# Substitutions in a minibinder against a bacterial RiboL-PSP-HEPN domain-containing protein

Target sequence: MNELLKIQKGIFFVSLYAALEYSIINSCSKFLSLIEGDGYYPLRFKNKLLCVLLDPEFNSVIDCGKKKVWEKKEGLIEKVFSDQPIHIDNTVFPSDGINIGKKQLTDVWTFMHLPGDPIPNGENEWYLKEIKEHRNAIAHGRVTAAEVGKRYTYSELEKRHIFISNLCGHVISSFESHASNHSYLKETA

Starting binder: MSSRYVDLKPISVSVYLMLILLRILQVAMVVLDGDGDDEDDEELKKKIIKQIKKDIKKLKKLIK

A model of the two together, with the target as the first chain:
């Protein structure tokens, strides 16, 4: 096998991961922009999403000096009970980072109130772990792309491609449906 | 007001393009690696080309 072809097989995992990261990051950001444009006041949102929307205010409390902390706490509560739309930071990502795996997808589903499962029934979530780990190992220089690539046949790579294609579609369609149905809002009386 | 049309088409188009380009690269790699890893490479090539055609059809629907 040509050394260049081994390298490209390994880079295939990096490219698959990039498609997934692009899908989730951009879908999340666009969703936040859309709901800001709708102009709802804070208490209209389901509680976990409201936590995402008030992330800047929470950070103000955490990051402020001791002399300002009670003022910042009061400001946060005032925002929660405001009868006015709030500014929404569309760069907020509701997880411990953007190193996308099962945990990060679950955090997004949880805090955005997305229905169903982050990984569709019938999909092999082991492929997500595998793709993430190979991308991280290559990016951190722990292994070369060729060392990863030589371990896979083209048929095996195709299975990972199909998985990522299905997952990306699921992510995008889940956010489309959520925004379309207003599933992120509290029920009205 | 119970539902509305939401358009994430630009994201979908970008993702489909990324994944189609990867499939095209994979076909080229199978051709270039001709005596390589799998005796069924010819059948895999046909399968991937069929999937590329399906993906292009989906992309056409998104773009209209």
């Amino acid at each position: 096998m040509n050394e260049l072809l081994k390298i490209q097989k390994g880079i295939f995992f990096v490219s698959l991961y990039a498609a997934l990261e692009y899908s989730i990051i951009n879908s999340c950001s666009k969703f936040l922009s859309l709901i800001e444009g709708d102009g709802y006041y804070p208490l209209r949102f389901k509680n976990k999403l409201l936590c995402v929307l008030l992330d800047p205010e929470f950070n103000s409390v955490i990051d402020c000096g001791k002399k300002k902390v009670w003022e910042k706490k009061e400001g946060l509560i005032e925002k929660v009970f405001s009868d006015q739309p709030i500014h929404i930071d569309n760069t907020v990502f509701p997880s411990d980072g953007i190193n996308i795996g099962k945990k990060q997808l679950t955090d997004v589903w949880t805090f955005m109130h997305l229905p169903g499962d982050p990984i569709p029934n019938g999909e092999n979530e082991w492929y997500l772990k595998e793709i993430k780990e190979h991308r991280n190992a290559i990016a951190h220089g722990r292994v070369t792309a060729a060392e990863v690539g030589k371990r896979y046949t083209y048929s095996e790579l195709e299975k990972r491609h199909i998985f990522i294609s299905n997952l990306c579609g699921h992510v995008i369609s889940s956010f489309e449906s959520h925004a379309s149905n207003h599933s992120y809002l509290k029920e009205t009386a | 007001m119970s539902s509305r049309y939401v358009d994430l088409k630009p994201i979908s188009v970008s993702v489909y393009l990324m994944l189609i380009l990867l499939r095209i690269l994979q076909v080229a790699m199978v051709v270039l690696d001709g005596d390589g890893d799998d005796e069924d490479d010819e059948e895999l090539k046909k399968k991937i080309i069929k999937q590329i055609k399906k993906d292009i059809k989906k992309l056409k629907k998104l773009i209209k």

All structures and binding effects described here come from computation, and none has been measured.

## p.Arg4Thr and p.Gln26Asn

The starting binder is the first template, the best design so far against which a mutant is judged. Its Arg4 forms a salt bridge with target Asp38 and hydrogen bonds with Ala179 and Ser180. Further along the binder's first helix, Gln26 hydrogen-bonds to the backbone of target Tyr154.

The calculation is indifferent to this pair, so the template stays. Thr4 only grazes target Ser180, and Asn26 trades the hydrogen bond for contact with target Phe12. The lost polar interactions may be worth little, perhaps because water competes for the same groups.

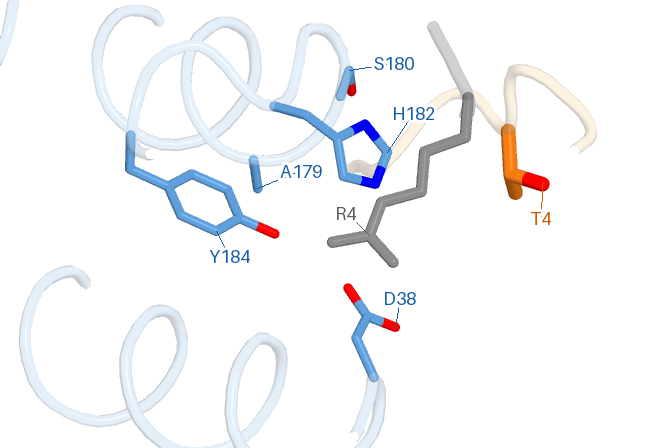
The p.Arg4Thr site, with the old side chain in gray, the new one in orange, and target Asp38, Ala179, Ser180, His182 and Tyr184 in blue. The close-ups each come from a single predicted structure, whose polar contacts are dashed; the text counts only contacts that most of the models share.

## p.Leu8Trp and p.Asp33Ile

Binder Leu8 rests against target Lys30, Ile172 and Glu176. Binder Asp33 touches target Leu5 and hydrogen-bonds to Tyr154.

No clear change in binding is expected, and neither substitution is kept. Trp8 reaches further, adding target Ser27, Phe31, Leu34 and Phe175, so there is room here for a large ring. Ile33 meets target Leu4 and Leu5 but leaves Tyr154, and binder Arg4 loses its hydrogen bonds to Ala179 and Ser180. The gains and losses may cancel.

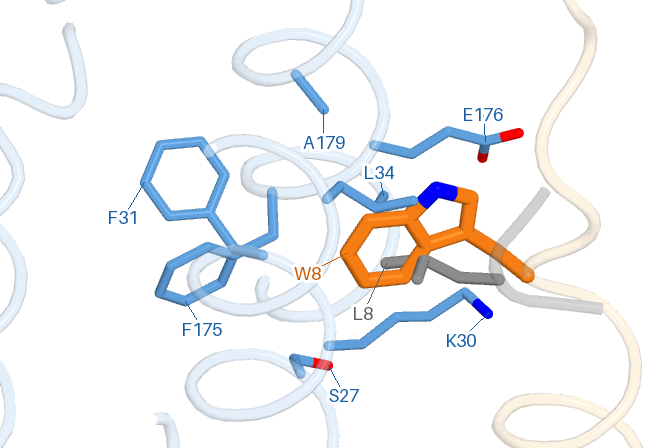
Binder p.Leu8Trp among target Ser27, Lys30, Phe31, Leu34, Phe175, Glu176 and Ala179.

## p.Ser14Gln and p.Val30Ile

Binder Ser14 touches and hydrogen-bonds to target Tyr22, while binder Val30 leans on target Tyr154.

This mutant is favored by the calculation and becomes the template. Gln14 and Ile30 keep the same tyrosine partners, although Gln14 shows no hydrogen bond in this model. Elsewhere, binder Ile11 reaches target Tyr22, Gln26 reaches target Phe12, and Ile48 in the second helix reaches target Glu158, while binder Arg4 lets go of Ser180. The larger side chains may cover the tyrosine rings better, but their individual effects cannot be separated.

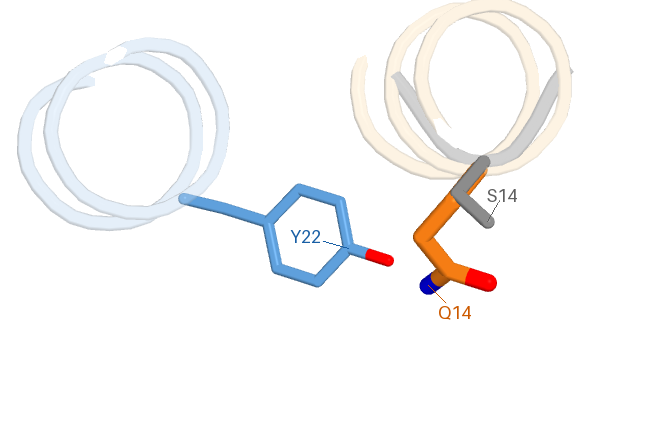
Binder p.Ser14Gln beside target Tyr22.

## p.Met29Arg and p.Ile30Val

Binder Met29 lies against target Leu5, Gln8 and Tyr154, and its backbone hydrogen-bonds to that tyrosine. The neighboring Ile30, here returned to valine, also touches Tyr154.

The calculation strongly disfavors the pair, and the template is retained. Arg29 holds only target Leu5 and Gln8, and Val30 has no stable partner. Binder Gln26 and Asp33 lose their hydrogen bonds to Tyr154 too. A charged group probably suits the methionine's partly nonpolar site poorly, especially near target Lys9, though the shorter residue at position 30 may share responsibility.

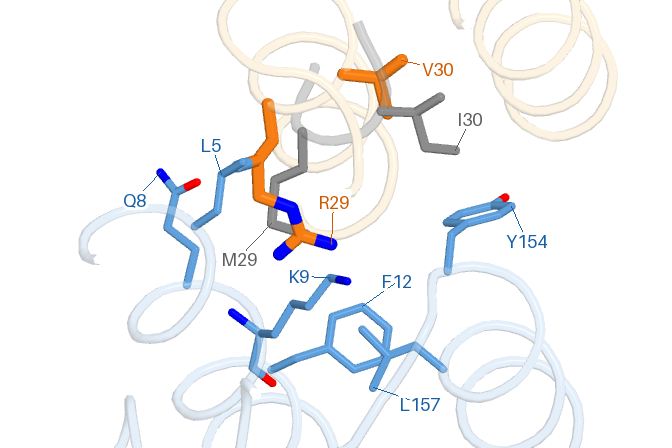
Binder p.Met29Arg and p.Ile30Val with target Leu5, Gln8, Lys9, Phe12, Tyr154 and Leu157.

## p.Gln14Glu and p.Arg23Leu

Binder Gln14 sits against target Tyr22. Binder Arg23 makes a salt bridge with target Glu158, and both touches and hydrogen-bonds to His161.

Together these are expected neither to help nor to hurt, and the template is unchanged. Glu14 stays on Tyr22, and Leu23 stays on His161 without the arginine's polar bonds. Contact with the target's rings may matter more at these positions than charge does.

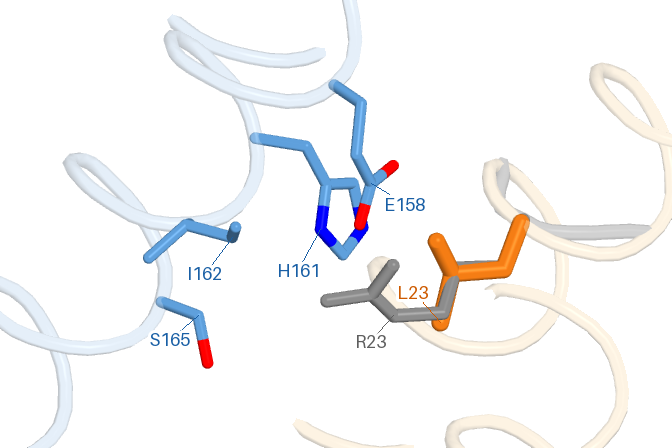
Binder p.Arg23Leu near target Glu158, His161, Ile162 and Ser165.

## p.Leu8Phe and p.Gln26Ile

In the current template, Leu8 contacts target Ser27, Lys30, Ile172 and Glu176. Binder Gln26 touches target Phe12 and hydrogen-bonds to the Tyr154 backbone.

The substitutions are expected to help, and both enter the template, joining Gln14 and Ile30. Phe8 extends to target Phe31, Leu34 and Phe175, much as tryptophan does. Ile26 gives up the hydrogen bond and settles against target Phe12, Leu157 and Glu158. Each puts hydrophobic surface against a largely nonpolar patch, a plausible source of the gain, but neither is tested alone.

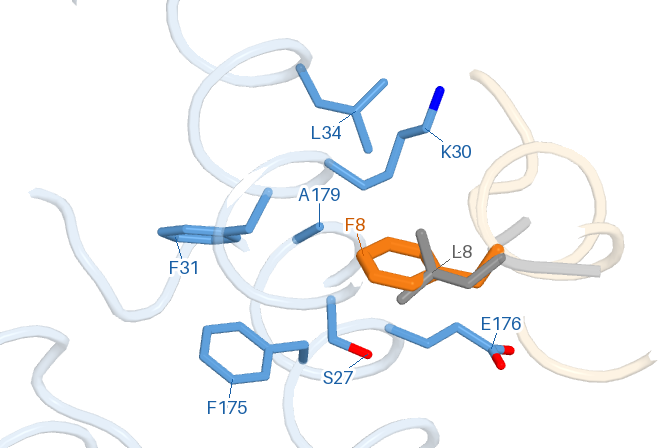
Binder p.Leu8Phe surrounded by target Ser27, Lys30, Phe31, Leu34, Phe175, Glu176 and Ala179.

## p.Ile11Leu and p.Met29Gln

Binder Ile11 touches target Asn26, Lys30 and Ile172. Met29 now spans target Leu5, Gln8, Lys9 and Tyr154.

This combination is disfavored by the calculation and is dropped. Leu11 keeps Asn26 and Ile172, exchanging Lys30 for target Tyr22 and Ser27. Gln29 keeps Gln8 and Tyr154 but loses Leu5 and Lys9. As with arginine, a polar replacement for Met29 accompanies a poorer prediction, which suggests that the site prefers a nonpolar chain. A cost from Leu11 cannot be excluded.

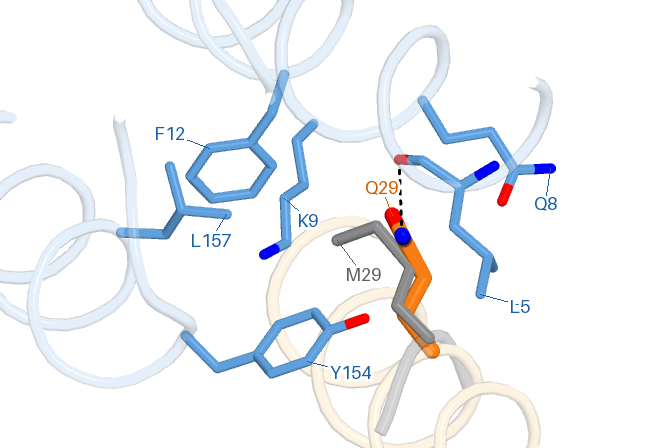
Binder p.Met29Gln with target Leu5, Gln8, Lys9, Phe12, Tyr154 and Leu157.

## p.Arg4Lys and p.Ile26Leu

Besides its salt bridge with target Asp38, binder Arg4 now touches Leu34, Ala179 and Ser180. Binder Ile26 occupies the patch formed by target Phe12, Leu157 and Glu158.

Predicted binding stays about level, so the template stands. Lys4 keeps the surface contacts and gains a backbone hydrogen bond to Ser180, but makes no salt bridge. Leu26 covers the same patch plus target Tyr154, suggesting that either branched hydrophobic shape fits.

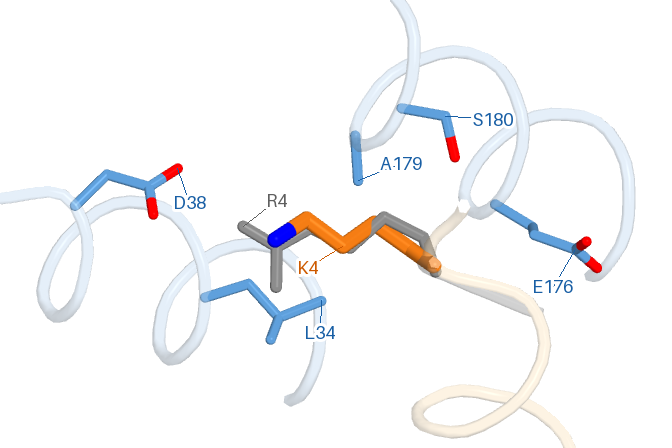
Binder p.Arg4Lys near target Leu34, Asp38, Glu176, Ala179 and Ser180.

## p.Ser12Ile and p.Leu25Ala

Binder Ser12 just brushes target Ile172, and binder Leu25 touches target Gln8.

The calculation has no real preference, and the mutant is set aside. Ile12 makes firmer contact with Ile172, but binder Phe8 loses its own contact there, so one may simply substitute for the other. Ala25 has no lasting contact with the target, hinting that Leu25 contributes little.

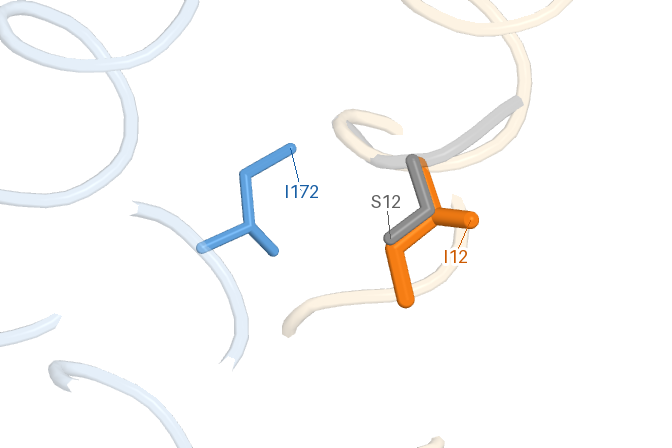
Binder p.Ser12Ile next to target Ile172.

## p.Asp7Tyr and p.Phe8Leu

Binder Asp7 touches only target Leu34. Beside it, Phe8 fills the site lined by target Ser27, Lys30, Phe31, Leu34, Ile172, Phe175 and Glu176.

Little difference is expected, and the template keeps Asp7 and Phe8. Leu8 withdraws from Phe31 and Leu34, while Tyr7 spreads over target Leu34, Glu176, Ala179 and Ser180. Binder Arg4 loses its salt bridge. The new ring may compensate for the one removed, or Ile26 may account for much of the earlier gain. Either way, an aromatic residue at position 8 does not appear essential.

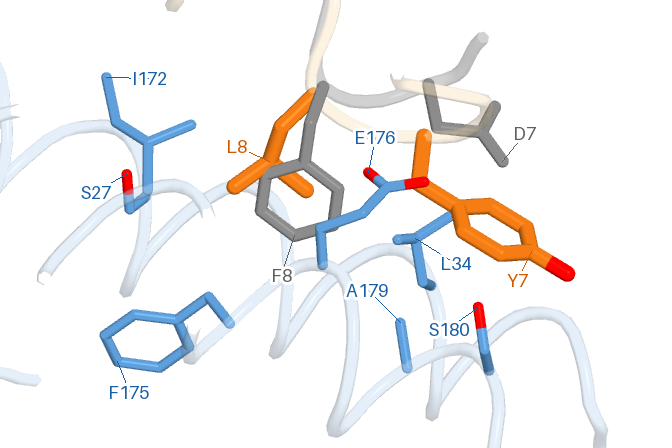
Binder p.Phe8Leu and p.Asp7Tyr with target Ser27, Leu34, Ile172, Phe175, Glu176, Ala179 and Ser180.

## p.Arg4Trp and p.Phe8His

Binder Arg4 pairs with target Asp38 and lies over Leu34, Ala179 and Ser180. One helical turn away, Phe8 sits in the site around target Phe31 and Phe175.

These changes are expected to hurt and are not adopted. His8 makes no consistent target contact. Instead, Trp4 takes over most of the phenylalanine's site, touching target Ser27, Lys30, Phe31, Leu34, Phe175 and Glu176. Histidine may be too polar to hold the site, or tryptophan may displace it. In this model, filling the site from position 4 does not make up for the loss.

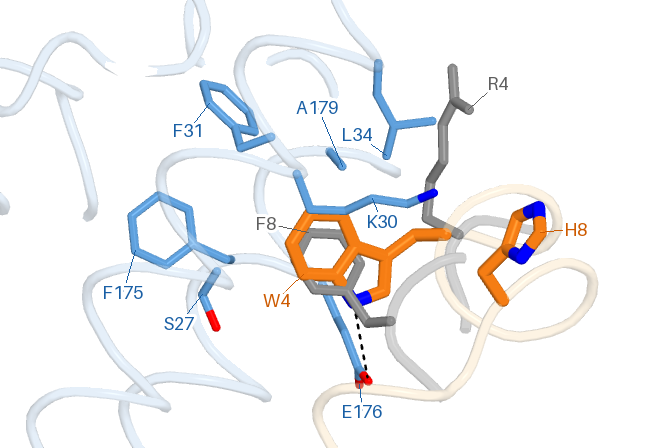
Binder p.Arg4Trp and p.Phe8His with target Ser27, Lys30, Phe31, Leu34, Phe175, Glu176 and Ala179.

## p.Gln14Tyr and p.Leu22Phe

In this template, Gln14 touches target Tyr22 and also hydrogen-bonds to it. Binder Leu22 nestles against target Phe12, Ser15 and Leu16.

The pair is neither favored nor disfavored by the calculation, leaving the template in place. Tyr14 stays against the target tyrosine without the hydrogen bond. Phe22 keeps the leucine's partners and adds target His161. Both sites seem to accommodate a ring, with no evident reward for the extra bulk.

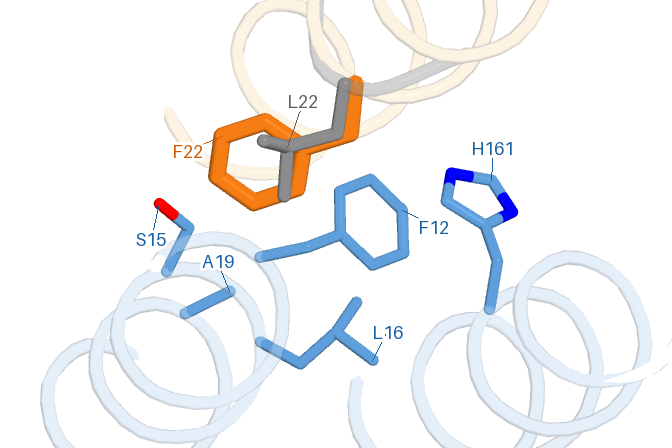
Binder p.Leu22Phe against target Phe12, Ser15, Leu16, Ala19 and His161.

## p.Leu25Ala and p.Ile48Thr

Binder Leu25 contacts target Gln8, and Ile48, on the second helix, contacts target Glu158.

The expected effect is negligible, and neither substitution is carried forward. Both smaller residues lose steady contact with the target, while binder Asp41 picks up target Tyr154. With Ala25 tolerated in another pairing as well, these contacts look peripheral.

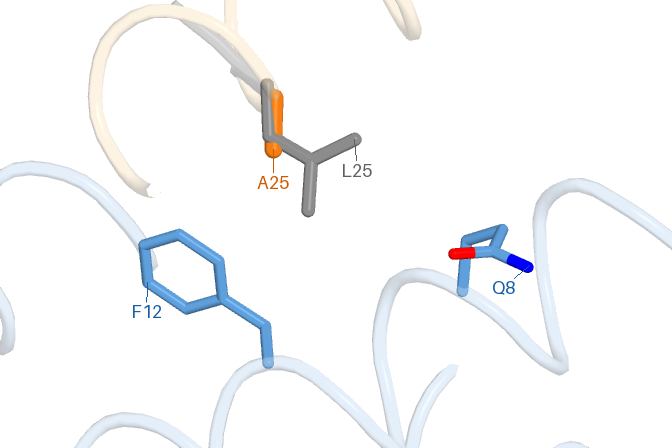
Binder p.Leu25Ala near target Gln8 and Phe12.

## p.Arg4Ile and p.Tyr5Phe

Binder Arg4 bridges to target Asp38 and touches Leu34, Ala179 and Ser180. Binder Tyr5 rests on target Glu176.

The calculation rates the mutant about equal to the template, which remains. Ile4 meets target Leu34, Glu176 and Ala179, and Phe5 stays on Glu176. Neither the arginine's charge nor the tyrosine's hydroxyl appears necessary.

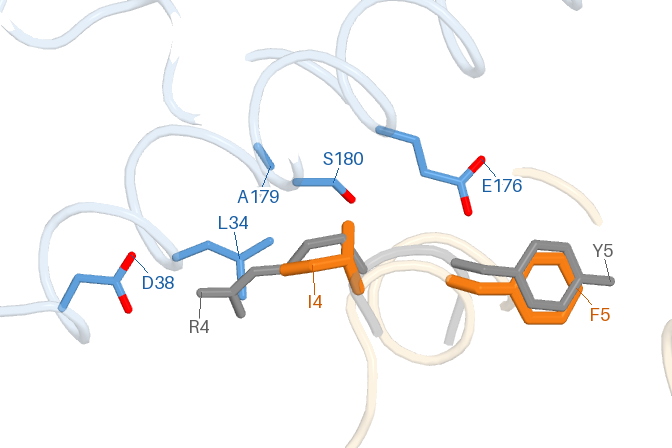
Binder p.Arg4Ile and p.Tyr5Phe with target Leu34, Asp38, Glu176, Ala179 and Ser180.

## p.Arg4Val and p.Tyr5His

The same binder positions change here: Arg4, the partner of target Asp38, and Tyr5, which lies against target Glu176.

No net benefit or harm is expected, so the template holds. Val4 touches target Glu176 and Ala179, and His5 adds a hydrogen bond to Glu176. Binder Phe8 slips off target Ile172, and Leu25 off target Gln8. This end of the helix seems able to settle in several comparable ways.

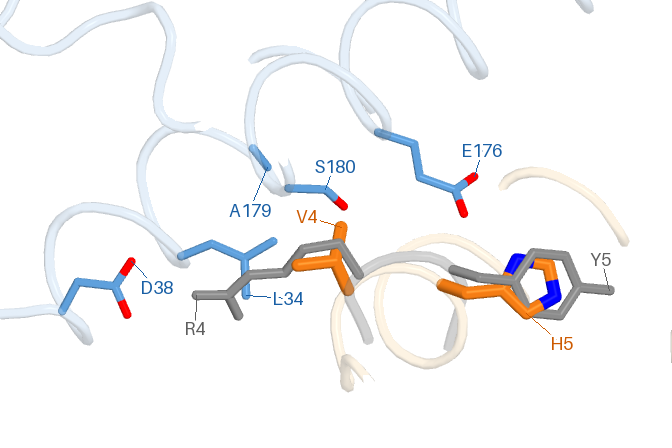
Binder p.Arg4Val and p.Tyr5His with target Leu34, Asp38, Glu176, Ala179 and Ser180.

## The resulting design

The best design carries p.Leu8Phe, p.Ser14Gln, p.Gln26Ile and p.Val30Ile. The calculation strongly favors it over the starting binder and models its interface with confidence.

Final binder: MSSRYVDFKPISVQVYLMLILLRILIVAMIVLDGDGDDEDDEELKKKIIKQIKKDIKKLKKLIK

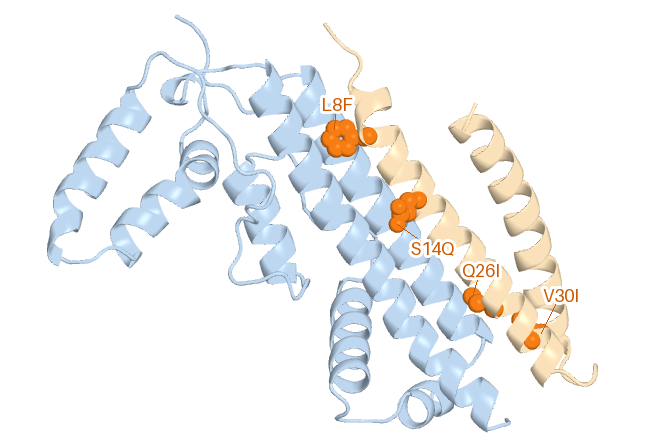
The whole final complex, with the target in pale blue, the binder in pale orange, and side chains that differ from the start as orange spheres.

## What this target wants from a binder

The predictions favor a long helix presenting a mostly hydrophobic face, though paired substitutions leave each position's share uncertain. At one end, they favor a sizable nonpolar residue at binder position 8, facing target Phe31, Leu34, Ile172 and Phe175. Phenylalanine is in the best design, and leucine and tryptophan are tolerated in their pairings.

In the middle, binder Ile11, Val15, Met18 and Leu19 supply nonpolar contacts, although the last three are never varied. Position 14 accepts glutamine, glutamate or tyrosine against target Tyr22, and position 22 accepts leucine or phenylalanine against target Phe12 and Leu16.

At the other end, the predictions favor isoleucine or leucine at binder position 26, against target Phe12 and Leu157. They also favor Met29 between target Leu5 and Tyr154, with Ile30 alongside that tyrosine.

The salt bridges from binder Arg4 and Arg23 appear dispensable, and positions 5, 25 and 48 are forgiving. The predictions argue against charged or polar replacements for Met29, and against combining Trp4 with His8.